# Shaping a nanobody against a UPF0102 protein

The target is DealDRAFT_1984, a UPF0102 protein from Bacillota. Its binding site spreads from a strand across neighbouring helices and a loop.

Target sequence: MKTLGQKGEELAVDHLRRAGYLILARNWRCERGEIDIVAKAGNILVFVEVKTRRSSRLGTPQEAVDFRKQEKLRHLAYRFINATGITAAEYRFDVAAVNAKNNTVTIIKNAF

Starting nanobody: EVQLVESGGGLVQAGGSLRLSCVASGITVSKAAIAWYRQPPGNERDWVATINRRETFYADSVKGRFTVSRDNAKNTLYLQMNSLEPEDTATYYCWDINSNIWGQGTLVTVSS

Here is the predicted structure of the unmutated complex.
Amino acid sequence: MKTLGQKGEELAVDHLRRAGYLILARNWRCERGEIDIVAKAGNILVFVEVKTRRSSRLGTPQEAVDFRKQEKLRHLAYRFINATGITAAEYRFDVAAVNAKNNTVTIIKNAF
Amino acid sequence: EVQLVESGGGLVQAGGSLRLSCVASGITVSKAAIAWYRQPPGNERDWVATINRRETFYADSVKGRFTVSRDNAKNTLYLQMNSLEPEDTATYYCWDINSNIWGQGTLVTVSS
Repeated sequence: MKTLGQKGEELAVDHLRRAGYLILARNWRCERGEIDIVAKAGNILVFVEVKTRRSSRLGTPQEAVDFRKQEKLRHLAYRFINATGITAAEYRFDVAAVNAKNNTVTIIKNAF
Repeated sequence: EVQLVESGGGLVQAGGSLRLSCVASGITVSKAAIAWYRQPPGNERDWVATINRRETFYADSVKGRFTVSRDNAKNTLYLQMNSLEPEDTATYYCWDINSNIWGQGTLVTVSS
């Protein structure tokens, strides 16, 4: 049986694919952490954080990425670029907000 | 000028194996970031795998069955596909991520 996080990530990947994102990597790890999804949207390299919830609450606080996590993700993105040699004209951080109760996904572009 | 040419597609029975090739020119595969994608008939392109200078990533649907490798002397990527299922039927493409160049594709048909 899939965990809530695994279900949420699969839903996010499916939504991103339909939205025209080209997936490059999932669960990219280094010693300092993990990036959930790396994709391209046109000529933009996009780092996507997946936030999954079970409740039907409005998602403002639950969908936000706190400042420490934002700093960590920026550092991880830099390490990804240097390690892989993948480049783009622009870089962006998106949040895929997943409601596991009704299987819906909202993409919050430029989340931070 | 980057050029990618896929080959090795064909008709195979479920449970069988095929190896696809992606011959590159204009780039050096040992330094490139290249993805395998597939497009099932009548559907969007799906991510299969990505290889870069350091590591290889796979979509969950193909983990354990598909392997990407390269032959640097021939400047060629391979996609070894084992335990093929009818759902693997698709045109398979290689994509050079940085130049945004796609190959013409090679058709794989898996019969039940």

Residues are numbered sequentially along each chain. All structures and binding effects described here are computed predictions, not measurements.

Initially, the nanobody's framework Y37 and W47 cover the target's L22–R26 strand, while framework D46 and D60 form salt bridges with target R17 and R26. Among the binding loops, CDR1 touches target I86, CDR2 reaches W28 and N82–T84, and CDR3 meets L22, L24, K40 and G85–T87. Each candidate mutates the reference, the best nanobody so far, and is compared with it.

## F57D, W95Y and I97M

With F57D, W95Y and I97M, predicted binding is greatly diminished, and no reliable complex emerges. CDR2's F57 normally rests against target A25 and W28, while CDR3's W95 and I97 together cover L22, L24, K40 and I86. Adding charge and reshaping this largely nonpolar cover could both be costly, but the effects cannot be separated.

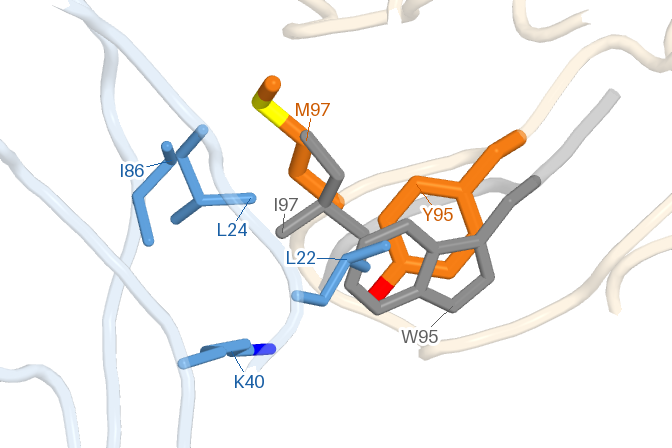
I97M and W95Y near target L22, L24, K40 and I86, with old side chains gray, new ones orange and target residues blue. These views use one predicted model apiece and draw its polar contacts as dashes; the text goes by what most predictions agree on, which may be fewer bonds.

## I97F and N98R

For the I97F and N98R variant, the modelled interface binds far worse and has no dependable arrangement. In the reference, I97 lies against target L24 and I86, and N98 hydrogen-bonds to the backbone of G85 and T87. Either larger replacement might disrupt this fit.

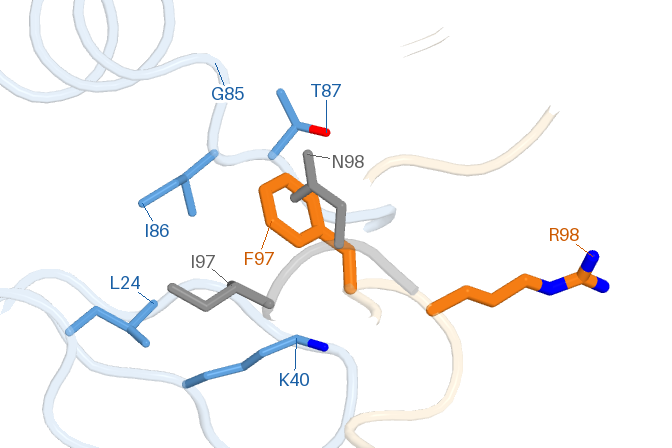
I97F and N98R near target L24, K40 and G85–T87.

## T50I, R54H and E55T

The CDR2 mutations T50I, R54H and E55T are predicted to impair binding severely, leaving its geometry uncertain. Originally, T50 hydrogen-bonds to the target's L24 backbone, R54 contacts A83, and E55 hydrogen-bonds to W28. Isoleucine lacks a hydroxyl and threonine lacks glutamate's reach, so several losses may contribute.

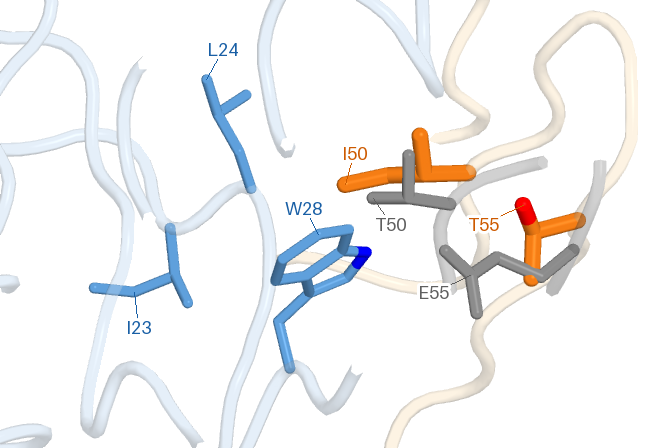
T50I and E55T near target I23, L24 and W28.

## R54Y, E55G and F57E

Together, R54Y, E55G and F57E seem to hurt predicted binding badly, and no convincing complex forms. Glycine removes the side chain that hydrogen-bonds to target W28, and glutamate puts charge where a ring met A25 and W28. The change beside A83 may also matter.

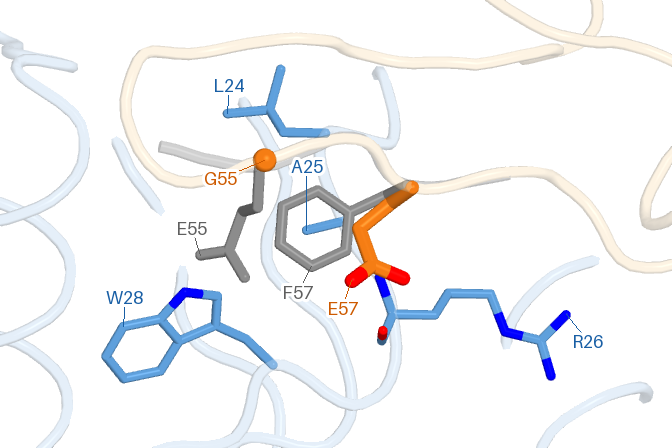
F57E and E55G, laid onto the reference pose, near target L24–R26 and W28.

## R54Y

In the presence of R54Y alone, predicted binding falls steeply, again without a reliable pose. This mutation could therefore account for the preceding result by itself. A rigid ring may fit poorly where flexible arginine lay against target A83.

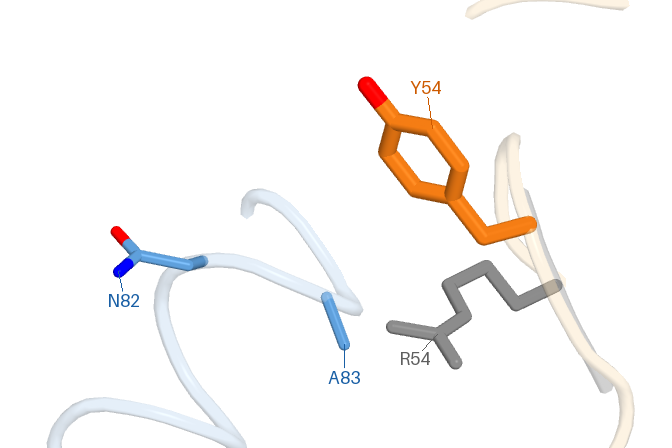
R54Y near target N82 and A83.

## F57H

For the F57H variant, the interface is predicted to bind far better, making it the new reference. Histidine keeps phenylalanine's contacts with target A25 and W28, and nanobody R53 gains a hydrogen bond to the A83 backbone. The smaller, more polar ring may let CDR2 settle differently, although the contacts only partly explain so large a gain.

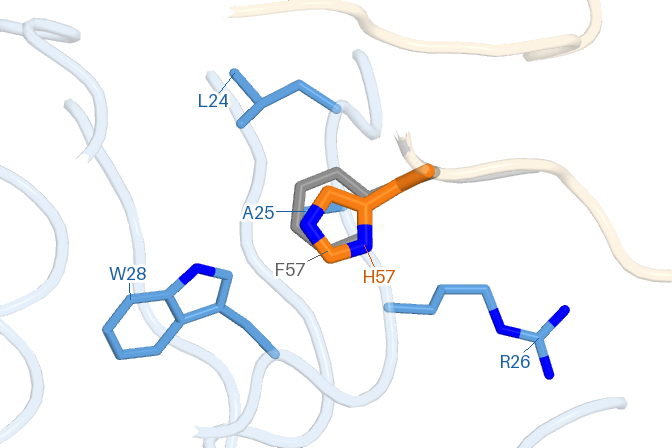
F57H near target L24–R26 and W28.

## R53K and I97F

R53K with I97F appears to impair predicted binding greatly, and the nanobody finds no secure placement. CDR2's R53 hydrogen-bonds to the target backbone at N82 and A83, which lysine may reproduce poorly. Phenylalanine may crowd I97's place against L24, K40 and I86. Both candidates containing I97F fare badly, but neither isolates it.

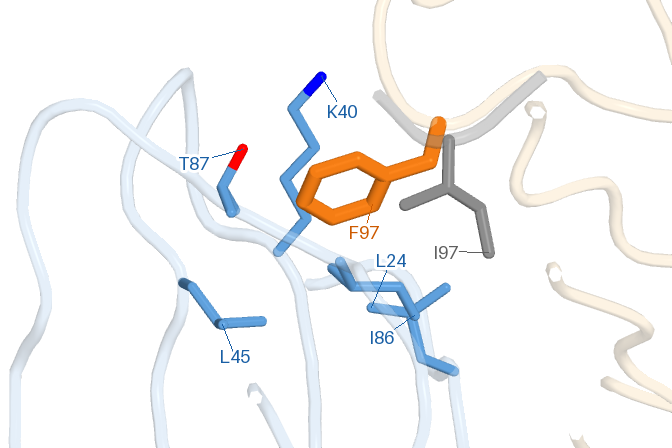
I97F near target L24, K40, L45, I86 and T87.

## T50V, R53N and R54K

The prediction for T50V, R53N and R54K is a heavy loss of binding, with no trustworthy pose. Valine resembles threonine in shape but cannot make its side-chain hydrogen bond to target L24. Both arginines facing N82–T84 also change, so the cause remains open.

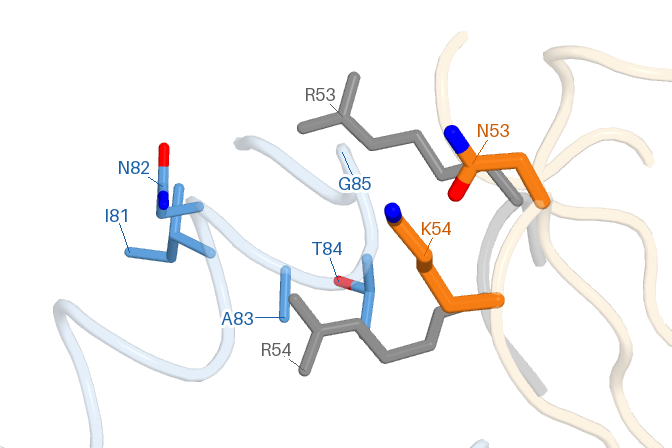
R53N and R54K, laid onto the reference pose, near target I81–G85.

## R53G and R54G

With R53G and R54G, predicted binding appears essentially unaffected, and the reference stays. Neither glycine keeps the arginines' steady contact with target N82–T84, and the nanobody adopts a different pose. The arginines thus seem dispensable, though perhaps only because the binding geometry changes.

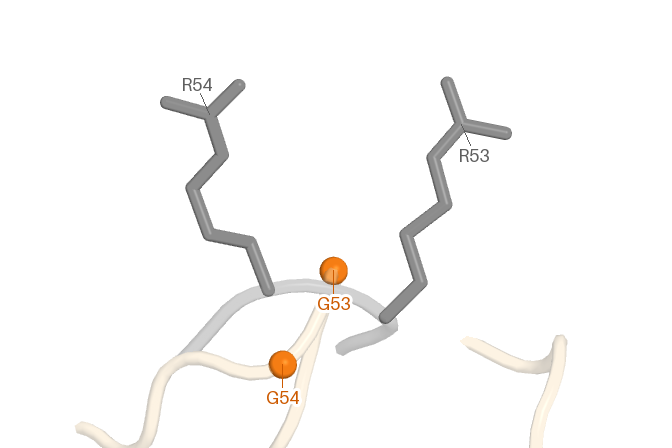
R53G and R54G, with the old binder laid onto the new pose and no target residue close enough to draw.

## N52G and T56I

For the N52G and T56I variant, the modelled interface binds better, and both CDR2 mutations are carried forward. N52 rested on target T84, whereas glycine only grazes A83 and T84. Position 56 has no steady contact before or after.

Nanobody R53 and R54 trade their earlier A83 contacts for backbone-to-backbone hydrogen bonds with T84 and A83, respectively, and W47 gains a hydrogen bond to the L24 backbone. Glycine's flexibility may permit this rearrangement, but T56I could also contribute.

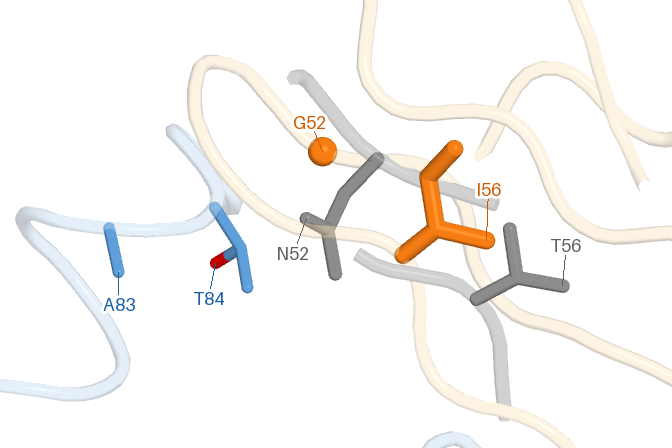
N52G and T56I, with target A83 and T84.

## N98L

N98L is predicted to impair binding sharply. Leucine still touches target T87, but cannot replace the hydrogen bonds from asparagine's amide to T87 and the G85–T87 loop backbone. Nanobody H57 also exchanges its A25 and R26 contacts for a hydrogen bond to W28. Because the two side chains are similar in size, polarity probably matters here.

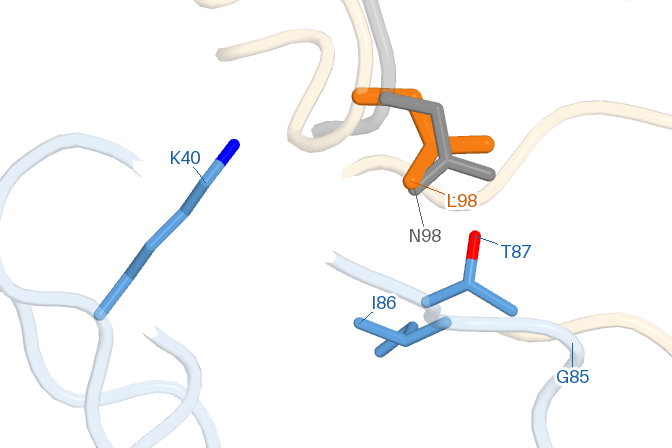
N98L near target K40 and G85–T87.

## G52Q and R54F

G52Q with R54F seems to hurt predicted binding greatly, leaving no well-defined complex. Glutamine adds bulk near target A83 and T84, while phenylalanine replaces an arginine that hydrogen-bonds to N82 and A83. The result echoes R54Y, although G52Q may share responsibility.

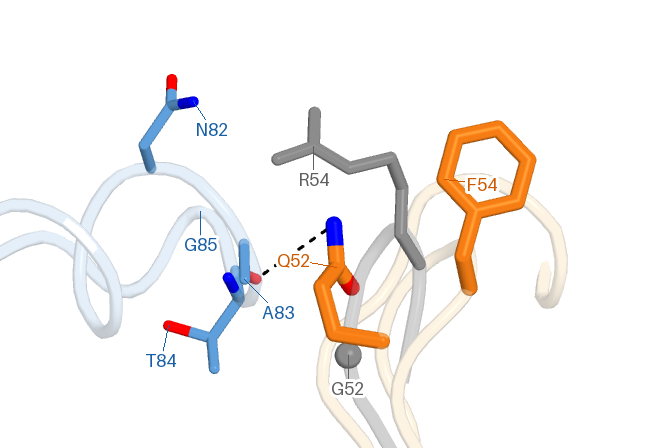
G52Q and R54F near target N82–G85.

## T50S

In the presence of T50S, predicted binding is diminished. Serine preserves the hydrogen bond to the target's L24 backbone, so the contacts do not explain the decline. Threonine's extra methyl group may fill space or orient the hydroxyl.

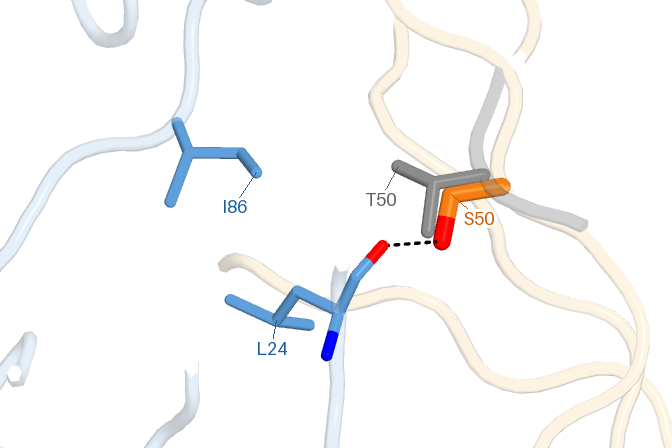
T50S near target L24 and I86.

## G52F

For the G52F variant, the modelled interface binds about the same, so glycine stays. Phenylalanine reaches a largely nonpolar patch formed by target L24, A25, F80, T84 and I86, and nanobody D60 regains its salt bridge with R26 while nearing the like-charged E10. However, the hydrogen bonds gained with N52G and T56I disappear. These gains and losses plausibly cancel.

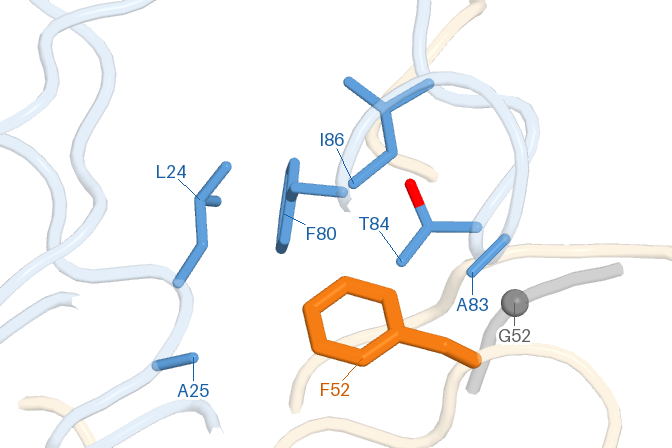
G52F near target L24, A25, F80, A83, T84 and I86.

## I34L, R53G and S99R

I34L, R53G and S99R together are predicted to improve binding, and this candidate becomes the reference. Positions 34 in CDR1 and 99 in CDR3 have no steady target contact before or after. G53 loses arginine's hydrogen bond to target N82 but keeps the backbone pairing with T84, which needs no side chain.

Nanobody E55 now lies against T84, while R54 loses its backbone bond to A83, H57 releases A25 and R26, and D60 approaches E10. These mixed changes offer no clear explanation, and no single mutation can be credited.

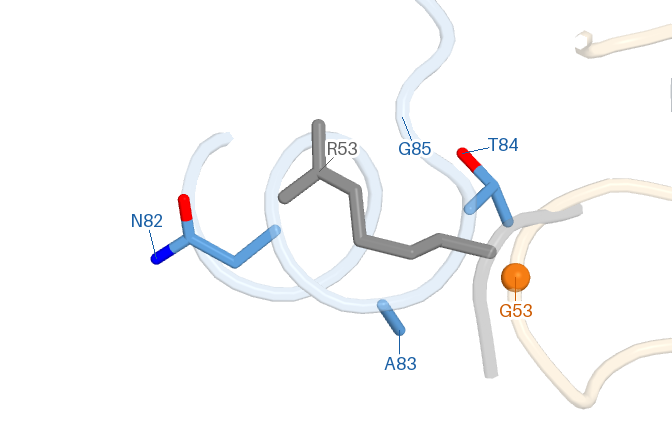
R53G near target N82–G85.

## R54S

R54S seems to make little difference to predicted binding and is not kept. In this reference, arginine only brushes target A83, as does serine. Position 54 apparently needs neither length nor positive charge here.

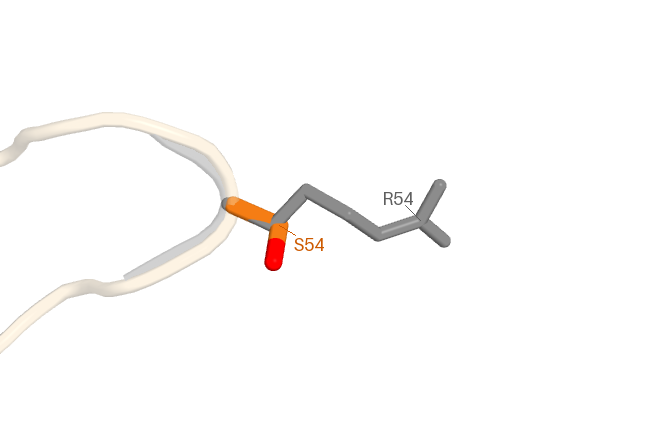
R54S, with no target residue close enough to draw.

## H57V

With H57V, predicted binding appears about unchanged, and histidine is retained. Valine touches target A25 instead of W28. The G53 backbone bond to T84 and the W95 contact with K40 are lost, but D60 moves away from E10, possibly easing repulsion. A ring at position 57 is therefore not essential in this background.

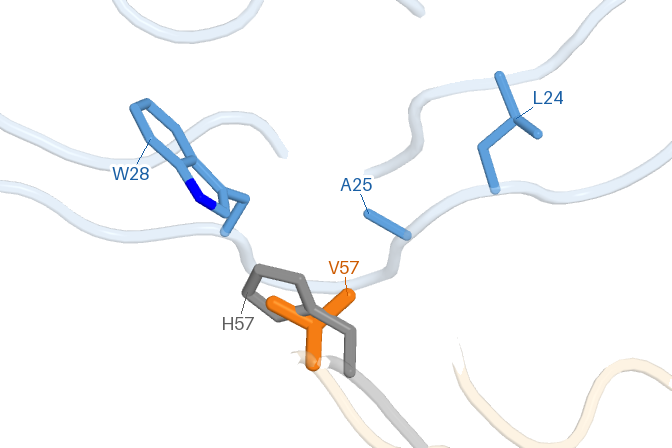
H57V near target L24, A25 and W28.

## The resulting nanobody

The best design carries I34L, N52G, R53G, T56I, F57H and S99R. Its interface is modelled with confidence, and it is predicted to bind far better than the starting nanobody.

Final sequence: EVQLVESGGGLVQAGGSLRLSCVASGITVSKAALAWYRQPPGNERDWVATIGGREIHYADSVKGRFTVSRDNAKNTLYLQMNSLEPEDTATYYCWDINRNIWGQGTLVTVSS

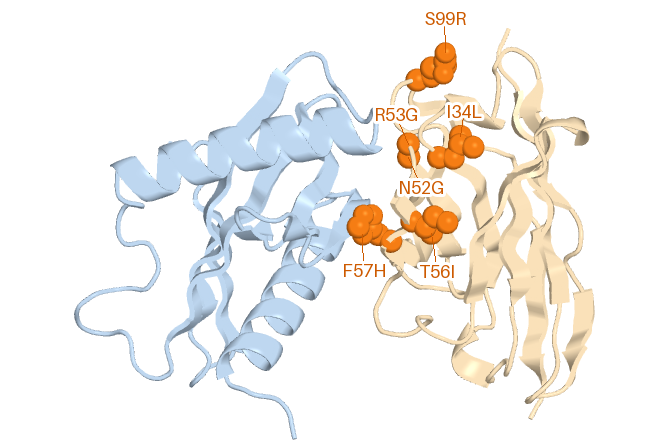
The final complex, with the target pale blue, the binder pale orange and side chains that differ from the start as orange spheres.

## What the target wants

The predictions favor nonpolar cover over the target's L22–A25 strand and I86, supplied by nanobody A33, Y37, W47, W95, I97 and W102. At the edges, D46 pairs with target R17 and E55 hydrogen-bonds to W28. These contacts persist, but their individual importance is untested.

Single mutations give firmer guidance. The predictions favor asparagine at nanobody position 98 to hydrogen-bond with the target's G85–T87 loop, and threonine at 50 against the L24 backbone. At 57, histidine is much preferred to phenylalanine, and valine matches histidine in the final background. Near target A83 and T84, the best design uses glycines at 52 and 53 and a backbone hydrogen bond, although 52 can also accommodate phenylalanine.

The clearest things to avoid are leucine at 98, serine at 50 and tyrosine at 54. Other rings at 54, acids at 57, nonpolar residues at 50 and replacements at 95 or 97 also look unfavorable, but that evidence comes only from combined mutations.